Designing a minibinder for a Roseomonas DUF4376 protein

The starting design is a 63-residue minibinder that lays its strands and loops against a helical surface of its target, a DUF4376 domain-containing protein from Roseomonas.

Starting design: MRVLKLTPEEFEEYLKERGYDDSPEELFRSDKYEFYLFFNSNGKVLAALYDKKEGIYFVAELD

Target: MASTTYAIIATRKQTIDGIEYLKDDVVTTVLWDGKSEYEAGAYQRLELIKPGWTVIDGKLAELPPAPPAGTAAPIRVIRSLAFRDRLAQAKQEAISVAAMQAATAGDGALLTFMLNQAAAAETNLDDPRVQLGINALRGAGLITQAEATALRADGTPDEAA

Predicted complex (target, then binder):
Amino acid sequence: MASTTYAIIATRKQTIDGIEYLKDDVVTTVLWDGKSEYEAGAYQRLELIKPGWTVIDGKLAELPPAPPAGTAAPIRVIRSLAFRDRLAQAKQEAISVAAMQAATAGDGALLTFMLNQAAAAETNLDDPRVQLGINALRGAGLITQAEATALRADGTPDEAA
Amino acid sequence: MRVLKLTPEEFEEYLKERGYDDSPEELFRSDKYEFYLFFNSNGKVLAALYDKKEGIYFVAELD
């Protein structure tokens, strides 16, 4: 494959677009071939996201082992509307307004996450971009920790794609 | 990402000029706001937040 997904990782504590990142937090992801000239920002580094790795609690981490044979696998891919429905409608509206307001002020990260998530038919809960989006919502104070936990939960059969 | 403030008339022309169709996905509608996603034939996505009180659209396109 000519390009693959790399994490942009903070090498020290920093605030980007109103979101606080600690040392070794994943800030965002990029597609890169590993060969072309790529300039990471100050105090950032690139790290390949290995197969079977995602962002957990803001950092790259390996996904848990598969369940033993004969055990139902957890549902990790759900319909995108089902993902949004994990939040109360009023919260979804508040987030949308806040994301557009931030983008108007020059900070488009939250709106970009929302648009990418809304445009996809399915949401993969183990996708690093989804995990980063949830972190951004929490870091911006738009959702509570309990809501962030709910967004990360395994899918139910009714949510399954 | 750049946000534009458009009147309804300006927004209609914006959509036509860029090939967005007139069948958007409505994400929500409330007393204060309407929020839509528009798509064009090139696969581009446009978000529009309509402020009912001010009568203006806030418009942003995904890269």

Binder Val3, Phe35, Leu49 and Phe58 gather around target Met100, while binder Ala47 and Leu62 meet target Leu115. Binder Glu25 forms a salt bridge with target Arg84. All structures and binding effects here come from computation, not experiment. Each step changes the best binder so far, called the baseline.

1. What follows from changing leucine 27 to methionine, phenylalanine 28 to tyrosine, arginine 29 to methionine and leucine 49 to histidine? Result: The variant is expected to be a much weaker binder, and the baseline stays. No reliable bound arrangement emerges. Polar histidine may poorly replace Leu49 against target Met100, but the four effects cannot be separated.

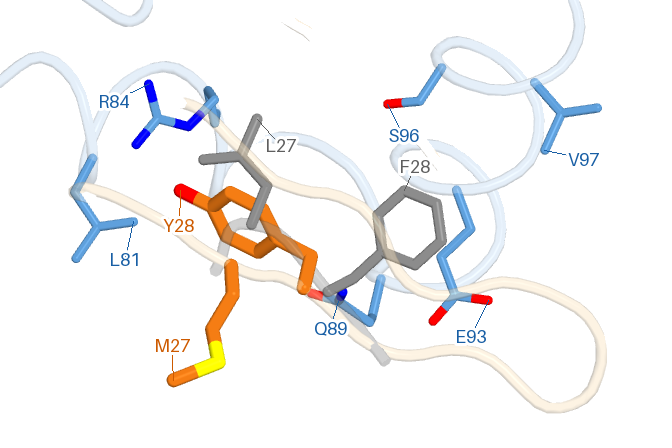
Phenylalanine 28 to tyrosine and leucine 27 to methionine, overlaid on the earlier pose near target Arg84, Glu93 and Ser96, with old side chains gray, new ones orange and target residues blue. Each close-up shows one of several predicted models, with close polar atoms joined by dashes; the description keeps to bonds found in a majority of the models.

2. What about leucine 37 to methionine with phenylalanine 58 to lysine? Result: A stronger binder is expected, and it becomes the baseline. Leu37 only grazes target Leu115 and Ala118, whereas Met37 packs against both and target Ala119, which binder Phe39 now also meets. Lys58 preserves the contact with target Met100. Methionine's longer reach may help, though neither change is tested alone.

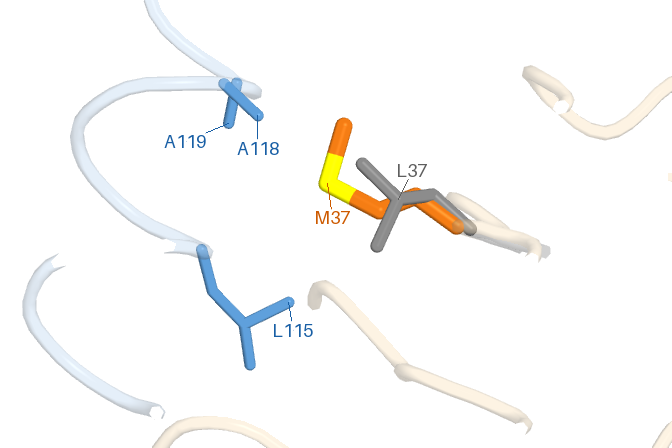
Leucine 37 to methionine, beside target Leu115, Ala118 and Ala119.

3. How do valine 3 to leucine and phenylalanine 35 to aspartate fare? Result: This design is expected to be a much weaker binder and is dropped. Its placement is uncertain. In the baseline, Val3 fits against target Met100, Ala103 and Thr104, and Phe35 against target Ser96. Burying aspartate's charge there is a plausible cost.

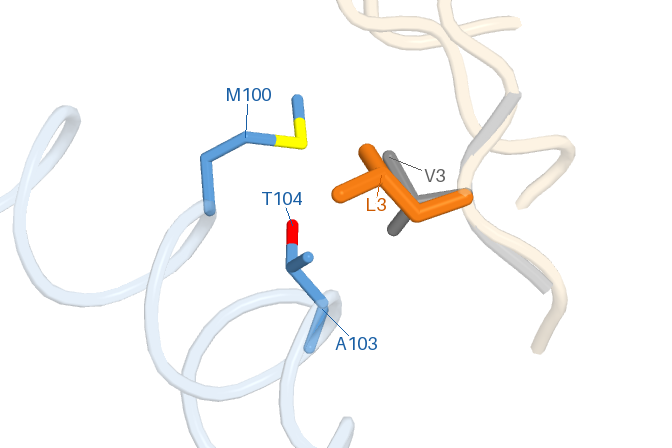
Valine 3 to leucine, overlaid near target Met100, Ala103 and Thr104.

4. What does serine 30 to glycine do? Result: It is expected to give a weaker binder, so serine stays. Ser30 hydrogen-bonds to target Glu93, while glycine makes no lasting contact. The missing bond or a looser loop could be responsible.

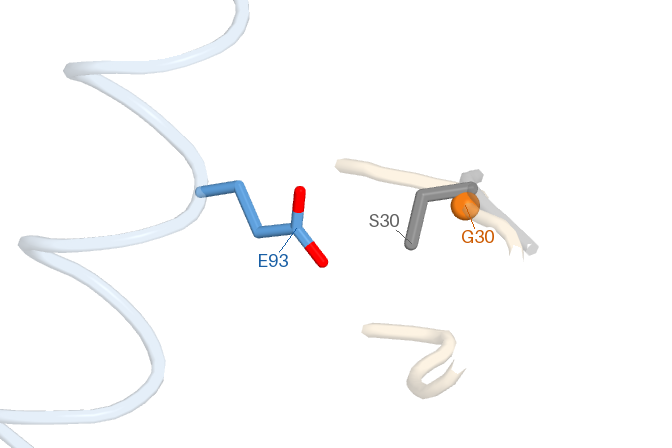
Serine 30 to glycine, beside target Glu93.

5. What comes of phenylalanine 28 to asparagine, serine 30 to tyrosine, phenylalanine 39 to valine and lysine 58 to isoleucine? Result: A much weaker binder is expected, and none is kept. The variant cannot be placed confidently. It gives up rings that rest on target Glu93, Ser96 and Ala119, along with the hydrogen-bonding serine, so several losses may add up.

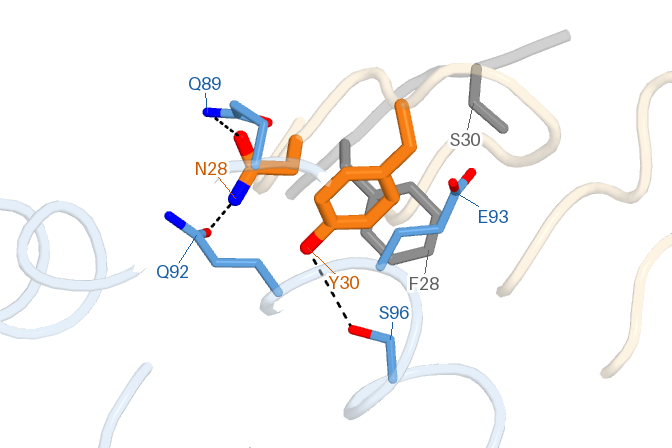
Serine 30 to tyrosine and phenylalanine 28 to asparagine, near target Glu93 and Ser96.

6. How does the design respond to lysine 32 to phenylalanine, tyrosine 33 to glutamate, leucine 49 to asparagine and leucine 62 to alanine? Result: It is expected to bind far more weakly, leaving the baseline intact. No dependable pose is found. Tyr33 and Leu49 cover target Val97 in the baseline, and Leu62 covers target Thr112 and Leu115. Polar or shorter replacements probably sacrifice that packing.

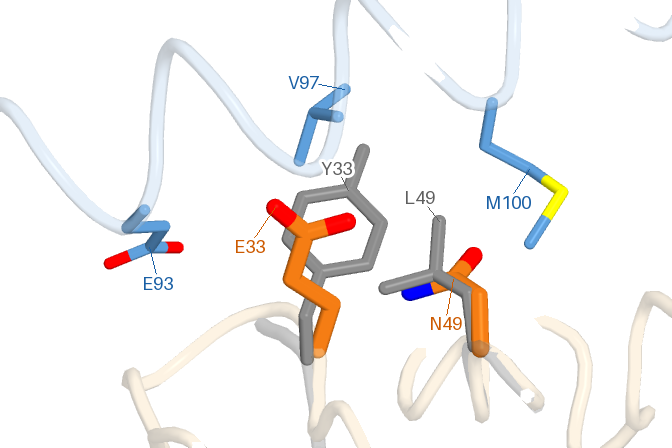
Leucine 49 to asparagine and tyrosine 33 to glutamate, overlaid near target Glu93, Val97 and Met100.

7. What about leucine 49 to alanine alone? Result: The expectation is a much weaker binder, so leucine remains. Leu49 presses against target Val97 and Met100, and the alanine variant has no well-defined pose. A lone methyl group is probably too small to fill this hydrophobic space.

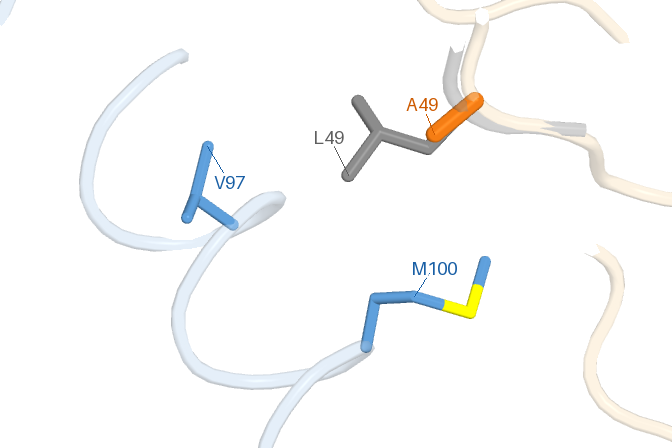
Leucine 49 to alanine, overlaid near target Val97 and Met100.

8. What happens with phenylalanine 28 to alanine and leucine 62 to valine? Result: The pair is expected to make a much weaker binder and is discarded. Phe28 lies against target Glu93 and Ser96, and Leu62 against target Thr112 and Leu115. Shrinking both may remove too much contact, though the variant's position is unresolved.

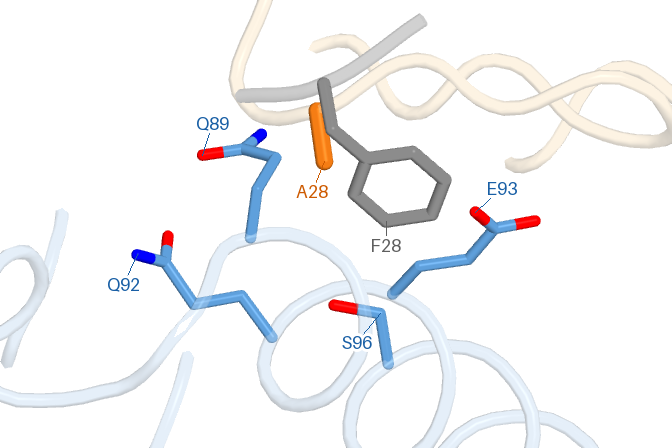
Phenylalanine 28 to alanine, overlaid near target Glu93 and Ser96.

9. How does phenylalanine 35 to methionine fare? Result: This variant is expected to be a stronger binder and becomes the baseline. Phe35 packs against target Ser96, whereas Met35 lightly brushes target Ser96, Met100 and Leu111. Binder Leu27 also loses its packing with target Ala118. A flexible, nonpolar chain may fit more easily, but the contacts do not explain the gain.

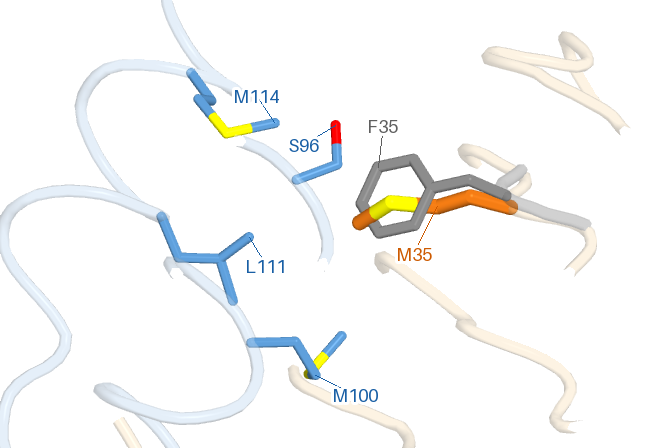
Phenylalanine 35 to methionine, among target Ser96, Met100, Leu111 and Met114.

10. What follows from phenylalanine 28 to alanine, arginine 29 to lysine, phenylalanine 38 to tyrosine and phenylalanine 39 to arginine? Result: A stronger binder is expected, and all four carry forward. Arg39 retains the packing against target Ala119 and adds hydrogen bonds to the backbone of target Ala118 and Ala119, a plausible but unisolated source of the gain. Ala28 packs only against target Glu93, Lys29 grazes it, and Tyr38 makes no steady contact. Elsewhere, binder Tyr33 gains a hydrogen bond to target Gln101, and Met35 settles against target Met100. These gains apparently outweigh losing the Ser30 hydrogen bond and bringing binder Glu26 near the like charge of target Glu93.

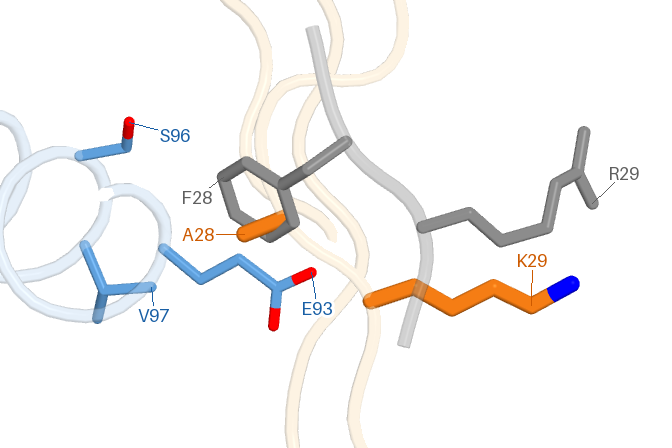
Phenylalanine 28 to alanine and arginine 29 to lysine, near target Glu93, Ser96 and Val97.

11. What about methionine 1 to tryptophan, alanine 28 to tyrosine, lysine 58 to leucine and leucine 62 to histidine? Result: The baseline holds, as this is expected to be a much weaker binder. No trustworthy pose emerges. Rings may fit poorly where Met1 and Leu62 meet target Leu111, Thr112 and Leu115, and leucine cannot supply the hydrogen bond Lys58 now makes to target Gln101.

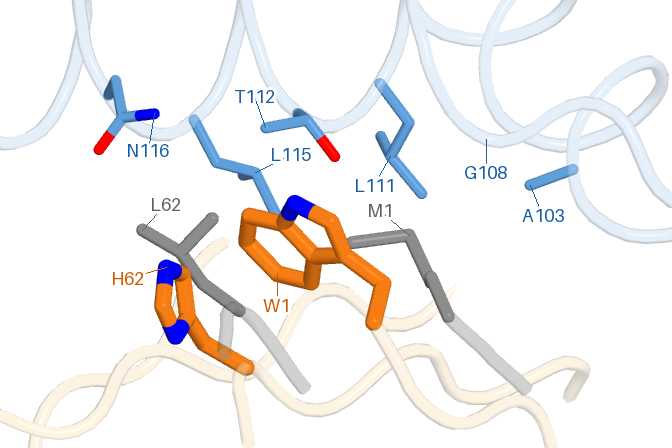
Methionine 1 to tryptophan and leucine 62 to histidine, overlaid near target Leu111, Thr112 and Leu115.

12. What do glutamate 25 to isoleucine and lysine 32 to arginine do? Result: They are expected to yield a much weaker binder and are not kept. Ile25 only skims target Arg84 and Ala118, and the salt bridge is gone. Binder Met37 gains packing against target Ala119, but hydrogen bonds to target Ala118 and Gln101 disappear. Position 32 has no steady contact either way, making the lost charge pair the likelier cause.

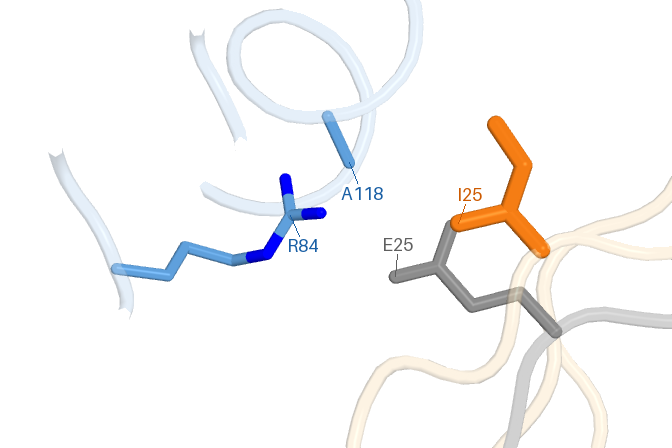
Glutamate 25 to isoleucine, beside target Arg84 and Ala118.

13. How do lysine 29 to serine, alanine 48 to glycine, leucine 49 to isoleucine and alanine 60 to valine fare? Result: Far weaker binding is expected, so the baseline stands. The binder shifts: position 49 trades target Val97 for Thr104, and Val60 meets target Leu111. Binder Ala28 gains contacts, but Met1 loses target Leu111, and Val3 loses target Met100 and Ala103. Altered side-chain shapes may disturb the central fit.

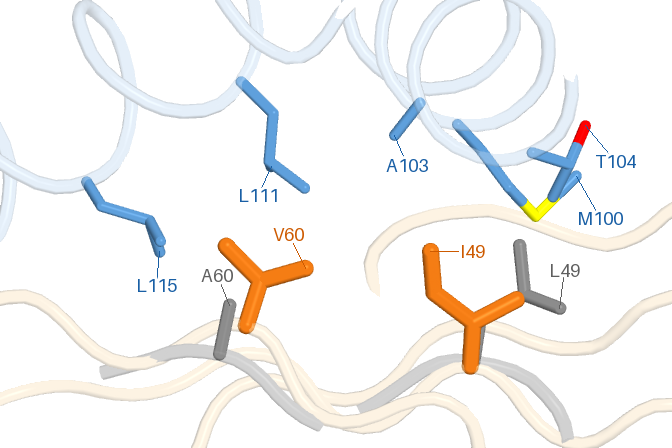
Leucine 49 to isoleucine and alanine 60 to valine near target Met100, Thr104 and Leu111, with the old binder overlaid on the new pose.

14. What does valine 45 to arginine do? Result: A much weaker binder is expected, and valine stays. Val45 rests on target Leu115, while the variant finds no convincing placement. A long, charged side chain probably suits that nonpolar contact poorly.

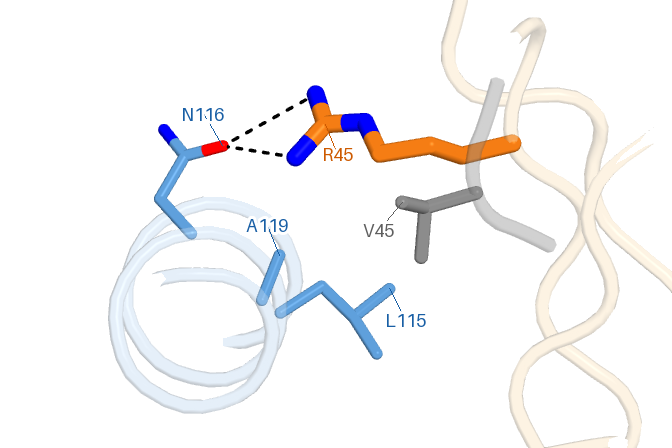
Valine 45 to arginine, near target Leu115, Asn116 and Ala119.

15. What comes of methionine 1 to histidine with tyrosine 33 to tryptophan? Result: This is expected to be a much weaker binder and is set aside. Its pose is uncertain. Histidine may not reproduce Met1's packing against target Leu111 and Thr112, and bulkier tryptophan may upset Tyr33's contacts with target Val97 and Gln101.

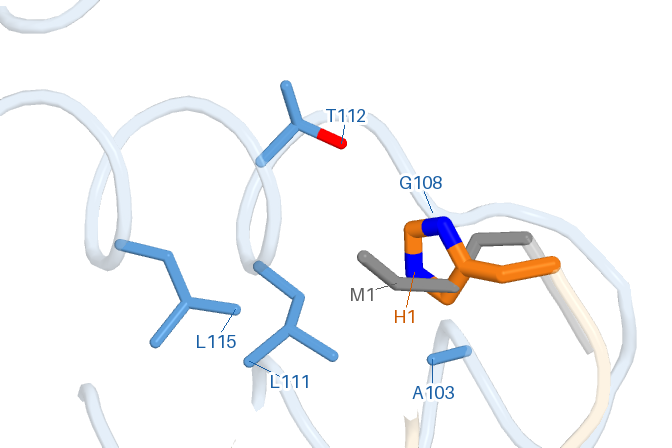
Methionine 1 to histidine, near target Leu111 and Thr112.

16. What about glutamate 17 to lysine with valine 45 to arginine? Result: The pair is expected to bind much more weakly and is not adopted. No reliable complex emerges. Binder Glu17 has no steady target contact, and step 14 suggests that arginine facing target Leu115 is enough to explain the loss.

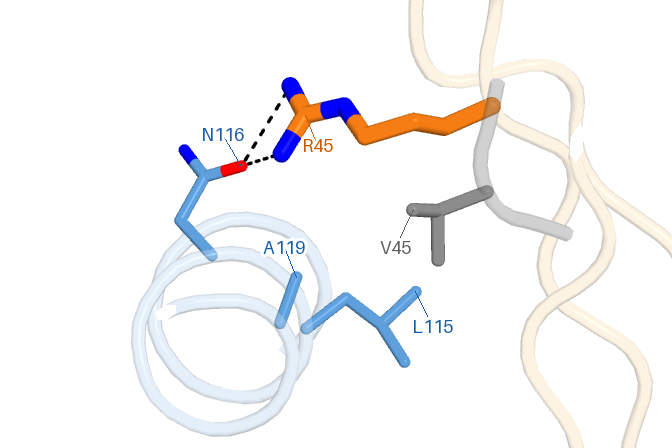
Valine 45 to arginine, beside target Leu115, Asn116 and Ala119.

The best design is the baseline from step 10, expected to be a much stronger binder than the start, with a confidently predicted interface. Its new residues are Ala28, Lys29, Met35, Met37, Tyr38, Arg39 and Lys58.

Final design: MRVLKLTPEEFEEYLKERGYDDSPEELAKSDKYEMYMYRNSNGKVLAALYDKKEGIYKVAELD

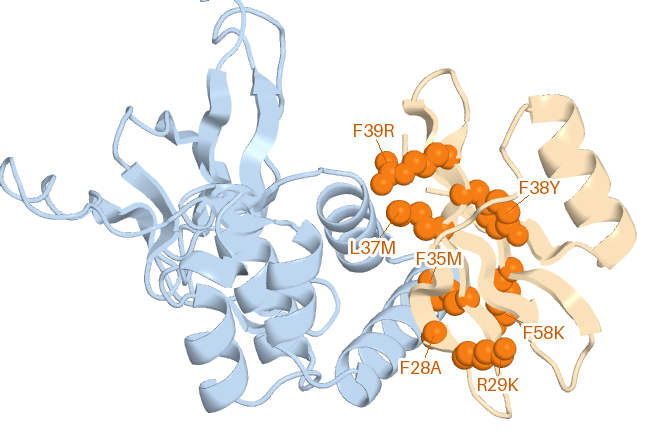
The final complex, with the target pale blue, the binder pale orange and side chains that differ from the start as orange spheres.

For this target, the predictions favor well-fitted nonpolar side chains over two patches. Binder Val3, Met35, Leu49 and the carbon chain of Lys58 surround target Met100, while binder Met37, Val45, Ala47 and Leu62 cover target Leu115, with Met1 on nearby target Leu111. Single changes support methionine over phenylalanine at 35, leucine over alanine at 49 and valine over arginine at 45.

Around these patches, the predictions favor polar partners: Glu25 for target Arg84, Tyr33 and Lys58 for target Gln101, and Arg39 for the backbone of target Ala118 and Ala119. They argue against shrinking binder position 49 or putting a bulky charge at 45. Less certainly, because the changes come in groups, they also disfavor removing the charge at 25, adding one at 35, or placing rings at 1 and 62.